# Fitting an antibody to a psyllid enzyme

A tyrosine on a helix of *Diaphorina citri* gamma-glutamylcyclotransferase marks this site, with both chains of the starting antibody Fv gathered around it. All structures and changes in binding described here are computed, not measured.

Target: MIEDHFYYFAYGSNISSSTLRKYCPTAEKVRLAKLNDYRLDFQFWATIVPHKNKHVWGVLWLIHNRDIPQLDYYEDVENGLYRVIQVDVEPHASTAIPITCRCYEMISVPTPEHCLTQQQNVNTHLEPGRKPATWYMKNIIDSSIENEIPEYYITELKSVPTVECEFRE

Starting Fv: VH: EVQLVESGGGLVQPGGSLRLSCAASGFILSDYDMHWVRQAPGKGLEWVGLIRFDRVQIIYDPKFQDRATISADNSKNTAYLQMNSLRAEDTAVYYCARQDLLAVAYWGQGTLVTVSS VL: DIQMTQSPSSLSASVGDRVTITCRASRDIFKFLNWYQQKPGKAPKVLIYYADNLQEGVPSRFSGSGSGTDYTLTISSLQPEDFATYYCLQIYKSPATFGQGTKVEIK

Co-folded model of the target and the binder:
Amino acid sequence: MIEDHFYYFAYGSNISSSTLRKYCPTAEKVRLAKLNDYRLDFQFWATIVPHKNKHVWGVLWLIHNRDIPQLDYYEDVENGLYRVIQVDVEPHASTAIPITCRCYEMISVPTPEHCLTQQQNVNTHLEPGRKPATWYMKNIIDSSIENEIPEYYITELKSVPTVECEFRE
Amino acid sequence: EVQLVESGGGLVQPGGSLRLSCAASGFILSDYDMHWVRQAPGKGLEWVGLIRFDRVQIIYDPKFQDRATISADNSKNTAYLQMNSLRAEDTAVYYCARQDLLAVAYWGQGTLVTVSS
Amino acid sequence: DIQMTQSPSSLSASVGDRVTITCRASRDIFKFLNWYQQKPGKAPKVLIYYADNLQEGVPSRFSGSGSGTDYTLTISSLQPEDFATYYCLQIYKSPATFGQGTKVEIK
Repeated sequence: MIEDHFYYFAYGSNISSSTLRKYCPTAEKVRLAKLNDYRLDFQFWATIVPHKNKHVWGVLWLIHNRDIPQLDYYEDVENGLYRVIQVDVEPHASTAIPITCRCYEMISVPTPEHCLTQQQNVNTHLEPGRKPATWYMKNIIDSSIENEIPEYYITELKSVPTVECEFRE
Repeated sequence: EVQLVESGGGLVQPGGSLRLSCAASGFILSDYDMHWVRQAPGKGLEWVGLIRFDRVQIIYDPKFQDRATISADNSKNTAYLQMNSLRAEDTAVYYCARQDLLAVAYWGQGTLVTVSS
Repeated sequence: DIQMTQSPSSLSASVGDRVTITCRASRDIFKFLNWYQQKPGKAPKVLIYYADNLQEGVPSRFSGSGSGTDYTLTISSLQPEDFATYYCLQIYKSPATFGQGTKVEIK
């Protein structure tokens, strides 16, 4: 029953099945996949940027259409953090035919006030910038290892500078 | 199984401060958006704010922005609401609630705050 | 801020009646709307989420409908345990906002 389903390419925190299934309980992992002519980038959160001869590793998911509202809510589409795009991904160790997938790309740079020196609501300090939080990168790296993303890519992920940013009392 | 227990309410004088706790059990607090909602006696529900762990965001209704602080201690599986400069109109039952997907679905029993001289 | 205007503010009804409660948003909320029932001294209980999805464990006499700015909660055949106050909540944009409530009383 694929008729009411869509393919989704996850390259960030939603590589983790436990993370994705919170929002998309119908999600079924298909396989590892590669998005060509894009690079992975970080603007506090993960995004993808067109870049000839670069690639992004991720996980190809099959999801029932009824989960679209929860996925869009999680990606904060309605507040303009991410937008929906369609991308062609290369399924790993499979036929060479690319699969057209729903995917999310960032369209606005977040202002993570909790992680910045803002006086009103958060008593934490963080250098201004686009570095991801250490916990966020750890989750991406751990789930990438779990999904057998190639080691050279894991090494690149581990080289991304991070900042401490978490809620505390 | 899934439980939220608010505490820290009580009698406080105008101009005072109070810190409310929302102790979660049966789930990991930081896996969910957590809301604070209040209800004055005989009145409707009023949204105070939320903490969104996956986005590292704390969002308030603007009327509370200058005197409310939402926080959490993940090691204690507990969310907090600090209210300062309390007034008589802040007398209410304060609820915390867990958002499941698109539903703000699990609510605690509430804790009463009474602001009176 | 998105205003949620609920109507009526109160109504009287008999067991077996069909009850309709409306909630109007000041702008499109794209079905990001929950309905709640609250009985005196109790926390609110979610009935409907995403405008028309029935929460697990909620009786099928409750239904939700609507899109855009106009949303409706319907109780097809009112039961004695349905006398309560009902609220809508939009979660489309922050701050999330409740309607002012609709008290359903026994006639």

H: and L: mark heavy- and light-chain residues, numbered sequentially along each chain; unprefixed residues belong to the target, including that tyrosine, Y73. Each variant is compared with the parent, the best design so far.

## The heavy-chain loops

What does H:R52->Y + H:F53->Y + H:R55->E do in CDR-H2? It scores far below the parent and yields no reliable pose. In the parent, H:R52 hydrogen-bonds to Y73, H:F53 lies against F167, and H:R55 forms a salt bridge with E75. A glutamate facing E75 could be repelled, but the three mutations cannot be judged separately here.

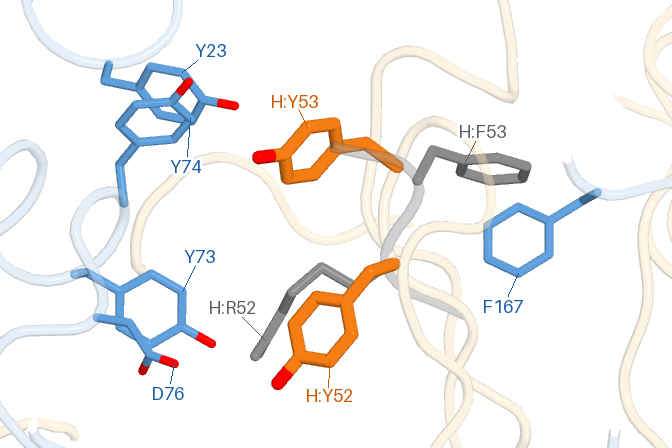
H:R52->Y and H:F53->Y laid onto the parent's pose near Y73, Y74 and F167, with old side chains gray, new ones orange and target residues blue. These views use one predicted model apiece and draw its polar contacts as dashes; a bond that most other predictions lack is treated as absent in the text.

How does H:L101->Y fare in CDR-H3? The predicted effect is negative. The leucine rests against Y23 and Q70, whereas the tyrosine meets R21 in a shifted pose. The hydrogen bonds from H:R52 to Y73 and H:D54 to Y23 disappear, suggesting that the ring fits only by displacing the antibody.

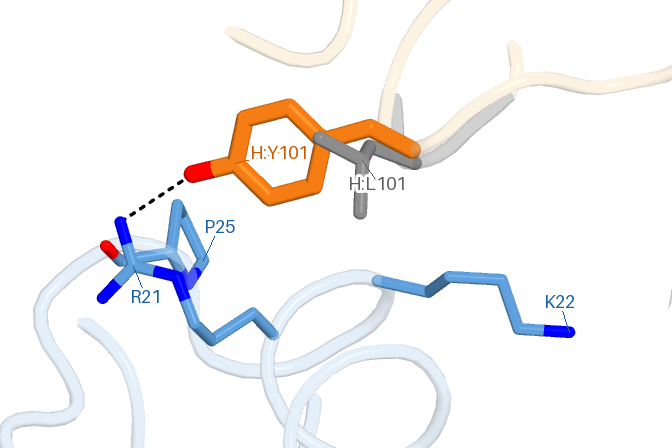
H:L101->Y near R21, K22 and P25, with the parent laid onto the new pose.

## Around E78 and the heavy-chain contacts

What comes of L:Y92->N in CDR-L3? This variant is predicted to bind better and becomes the parent. Asparagine gives up the tyrosine's hydrogen bond to E78 but still touches that residue, and L:F30 now reaches it too. Perhaps the smaller side chain lets the light chain settle against this loop.

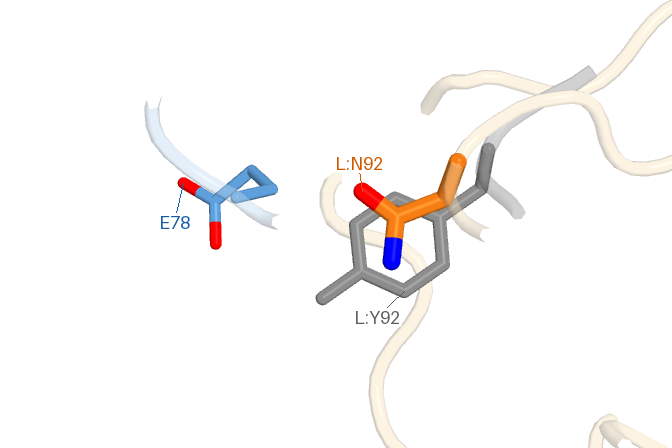
L:Y92->N beside E78.

Can lysine stand in for arginine, as in H:R55->K? It is inferior by the score. Arginine packs against W45 and L81, bonds to the Y74 backbone and pairs with E75; lysine contacts only Y74. Elsewhere, H:F53 leaves F167 and the framework's H:R19 loses its salt bridge with E169. Charge alone seems insufficient without arginine's reach and broad, flat tip.

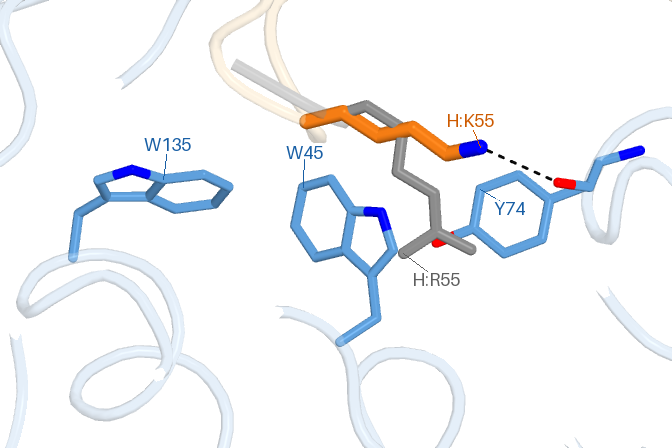
H:R55->K near W45, Y74 and W135, with the parent laid onto the new pose.

What about H:D54->V + H:V56->W + L:K93->S, spanning CDR-H2 and CDR-L3? The combination is expected to hurt greatly. H:V54 trades polar links to K22 and Y23 for contact with Y74, while L:S93 bonds to N79 instead of the E78 backbone. H:V56 nestles among F44, W45, H114, C165 and F167; tryptophan keeps only F167 and adds W135. Overfilling that pocket is a plausible, unisolated cause.

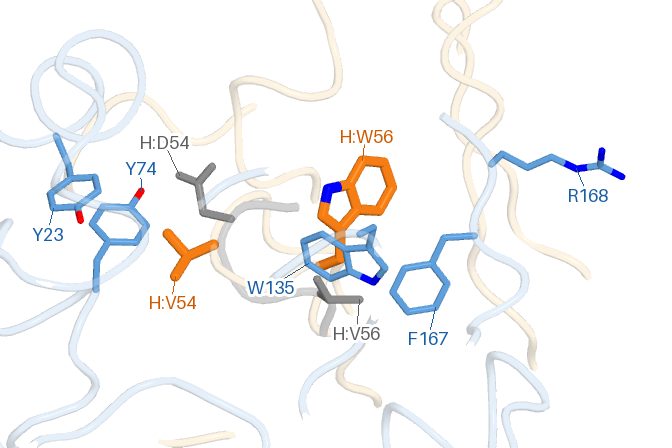
H:V56->W and H:D54->V near Y23, Y74, W135 and F167, with the parent laid onto the new pose.

Does H:D54->M make a difference alone? It scores about level with the parent, which stays. Methionine replaces the K22 salt bridge and Y23 hydrogen bond with packing against Y23 and Y74, and H:R52 gains a salt bridge with D76. These exchanges may roughly cancel.

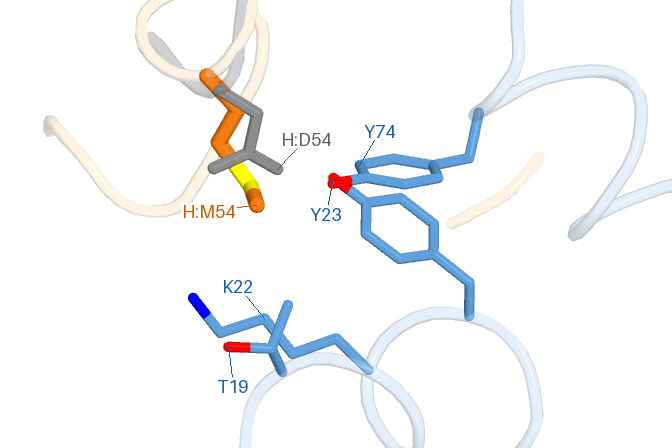
H:D54->M near K22, Y23 and Y74.

How is H:R52->W received? It is predicted to bind worse. Tryptophan lies against Y73 and D76 in place of arginine's hydrogen bond to Y73. Although H:D33 picks up a bond to Y73, H:Q99 and L:I91 stop packing against it, so the bulky ring may disturb its neighbors.

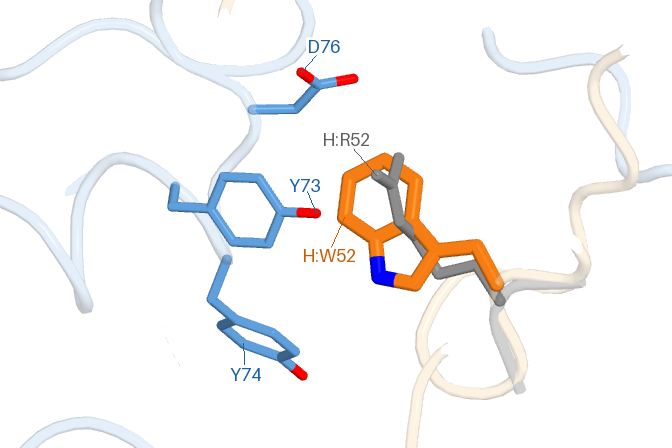
H:R52->W beside Y73, Y74 and D76.

What follows from H:D31->E in CDR-H1? The predicted effect is neutral, and the mutation is dropped. Both residues hydrogen-bond to K22 through their own backbone, which probably makes side-chain length unimportant.

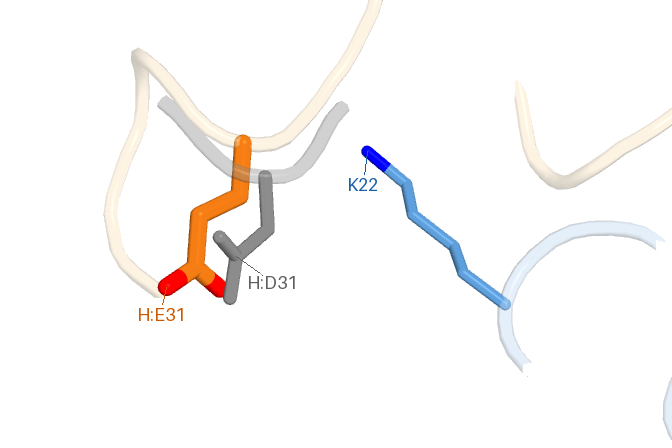
H:D31->E beside K22.

Where does H:L101->W land? It falls far below the parent by the score. The leucine's contact with Y23 gives way to a complex with no dependable pose. Together with the tyrosine result, this suggests too little room for a large ring.

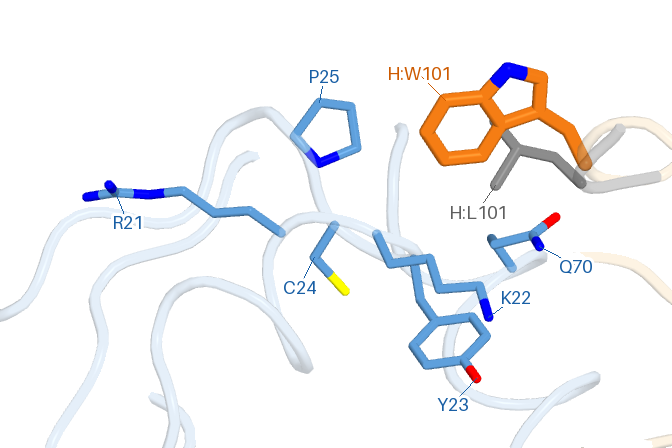
H:L101->W near K22, Y23 and Q70.

## CDR-L1, CDR-H1 and their neighbors

What happens with L:F30->S in CDR-L1? The predicted effect is positive, and the mutation is carried forward. Phenylalanine only leans on E78, while serine hydrogen-bonds to it, and L:F32 gains contact there too. A small hydroxyl plausibly suits this acidic residue better. The gain comes despite losing the H:R19 salt bridge with E169.

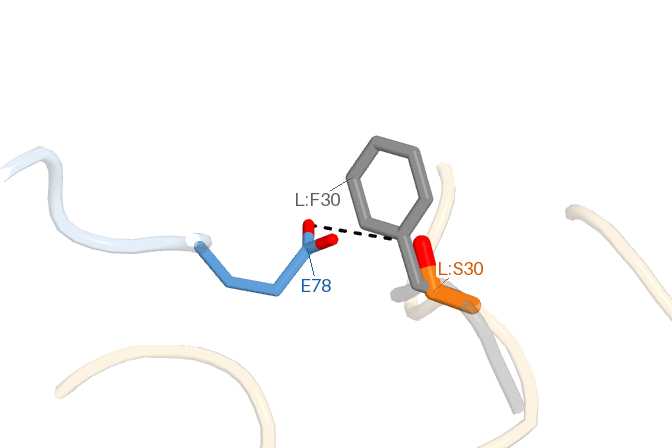
L:F30->S beside E78.

And H:S30->I in CDR-H1? It scores much the same and is not kept. Serine has no lasting target contact, and isoleucine merely grazes F167 and R168, probably too lightly to matter.

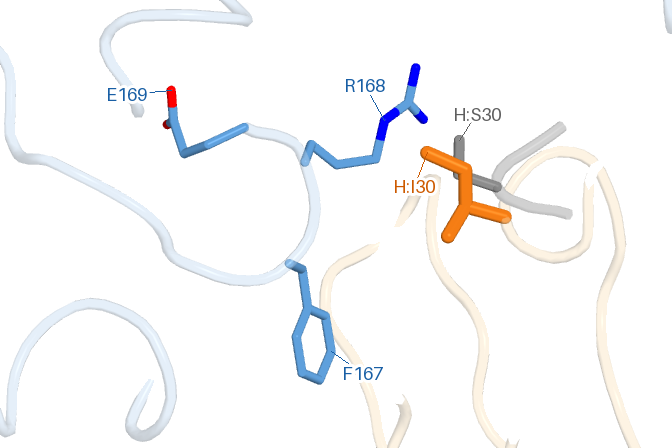
H:S30->I near F167, R168 and E169.

How does H:D33->N + L:F32->Y + L:S94->N perform across CDR-H1, CDR-L1 and CDR-L3? It is superior by the score and becomes the parent. H:N33 skims Y73, as the aspartate did. L:Y32 keeps Y73, leaves E78 and adds packing and a hydrogen bond to P69, through that proline's backbone. L:N94 turns a faint contact with N79 into packing and a backbone hydrogen bond.

Meanwhile, H:R52 switches its bonding to the backbone of Y73 and Y74, L:K93 pairs with E78, and H:D54 loses its salt bridge with K22. The new polar links may explain the gain, but no single mutation can claim it.

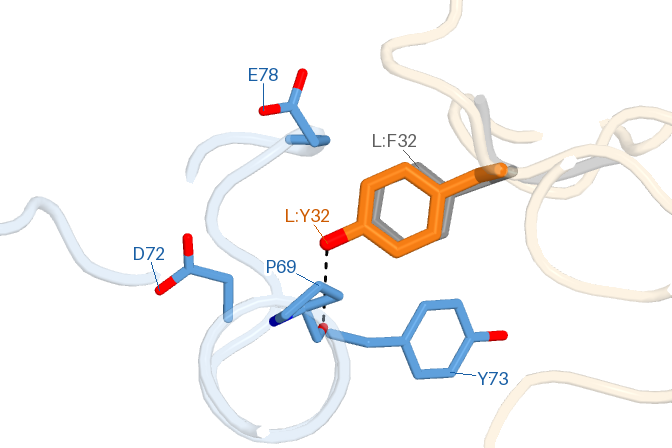
L:F32->Y near P69, D72, Y73 and E78.

## The face from F167 to P69

Does H:I51->V matter in CDR-H2? Predicted binding is essentially unchanged, so the parent stays. Both side chains touch F167, and isoleucine's extra carbon appears dispensable.

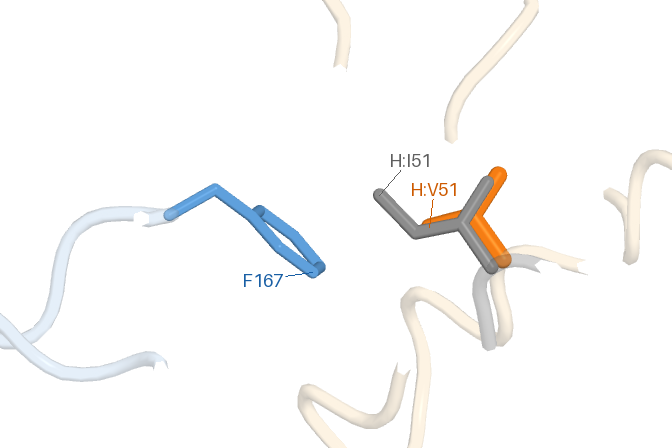
H:I51->V beside F167.

What is the result of H:R52->G? It is predicted to bind far worse. Glycine makes no steady contact, forfeiting the bonds to the Y73 and Y74 backbone. H:R55 also leaves L81 and H:V56 leaves C165, suggesting that arginine helps position the whole loop.

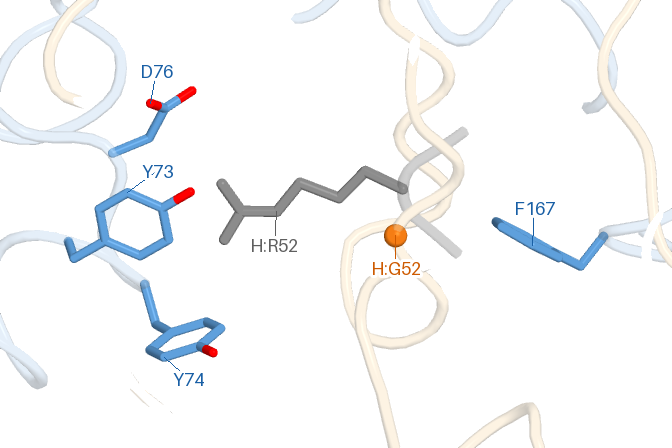
H:R52->G near Y73, Y74, D76 and F167.

How does H:F53->Y do on its own? It scores below the parent. Phenylalanine packs against F167, but tyrosine scarcely reaches it, and H:V56 loses C165. The added hydroxyl may fit poorly against this nonpolar patch.

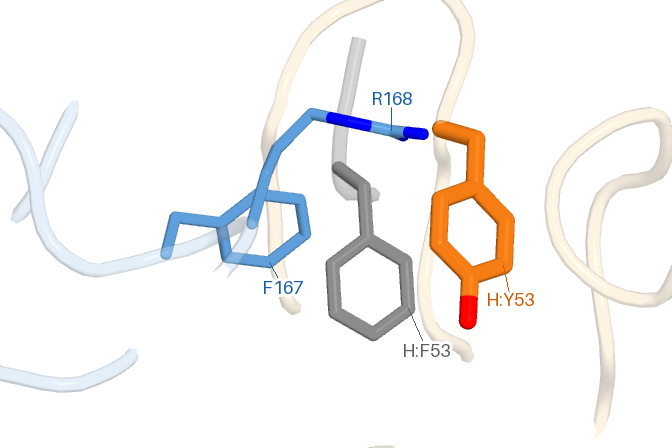
H:F53->Y near F167 and R168.

What does H:D54->H bring? It is expected neither to help nor to hurt, and is left out. Histidine keeps aspartate's contact with Y74 and adds a hydrogen bond to its backbone, while H:R52 loses its bonds to Y73 and Y74. One link may simply substitute for the others.

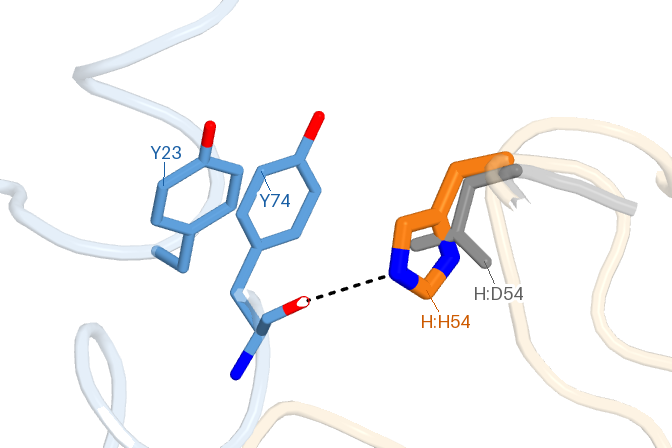
H:D54->H beside Y23 and Y74.

How does L:Y32->W compare? The variant is inferior by the score. Tryptophan still covers P69 and Y73 but loses the hydrogen bond to the P69 backbone, and L:I91 loses contact with Y73. New Y73 contacts from H:N33 and H:R52 apparently do not compensate.

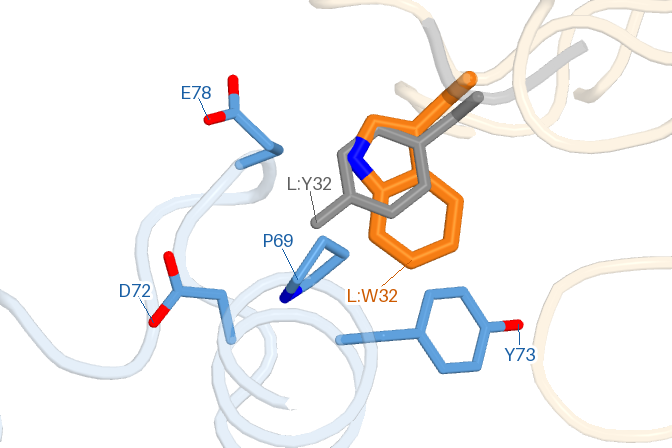
L:Y32->W near P69, D72, Y73 and E78.

## What this target wants

The best design carries L:Y92->N, L:F30->S and H:D33->N + L:F32->Y + L:S94->N. It scores far above the start, and its interface is modelled with confidence.

Final Fv: VH: EVQLVESGGGLVQPGGSLRLSCAASGFILSDYNMHWVRQAPGKGLEWVGLIRFDRVQIIYDPKFQDRATISADNSKNTAYLQMNSLRAEDTAVYYCARQDLLAVAYWGQGTLVTVSS VL: DIQMTQSPSSLSASVGDRVTITCRASRDISKYLNWYQQKPGKAPKVLIYYADNLQEGVPSRFSGSGSGTDYTLTISSLQPEDFATYYCLQINKNPATFGQGTKVEIK

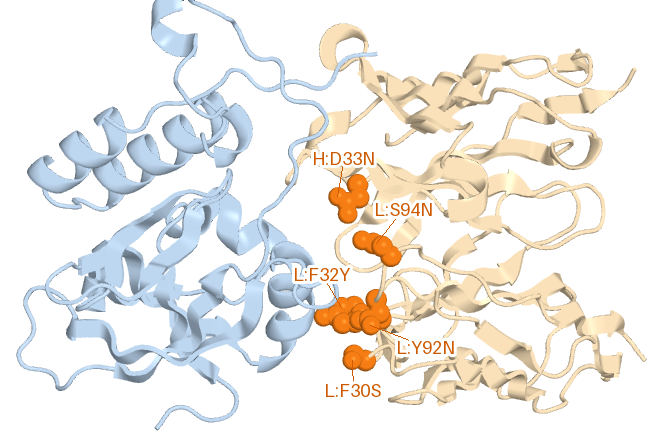
The whole final complex, with the target pale blue, the binder pale orange and side chains that differ from the start as orange spheres.

The predictions favor preserving the heavy-chain core: arginine at H:52 for Y73 and Y74, arginine at H:55 for W45, E75 and L81, and phenylalanine at H:53 against F167. A compact nonpolar residue appears to suit H:56, though it was never changed alone. H:Q99, H:L102 and L:I91 pack against Y73 but remain untested.

On the light chain, the predictions favor small polar residues at L:30 and L:92 near E78, and tyrosine over tryptophan at L:32 beside P69. Asparagines at L:94 and H:33 are supported only in combination with that tyrosine.

H:30, H:31, H:51 and H:54 tolerate the single mutations tried. The predictions argue against large rings replacing leucine at H:101, tryptophan or glycine at H:52, tyrosine at H:53 and lysine at H:55.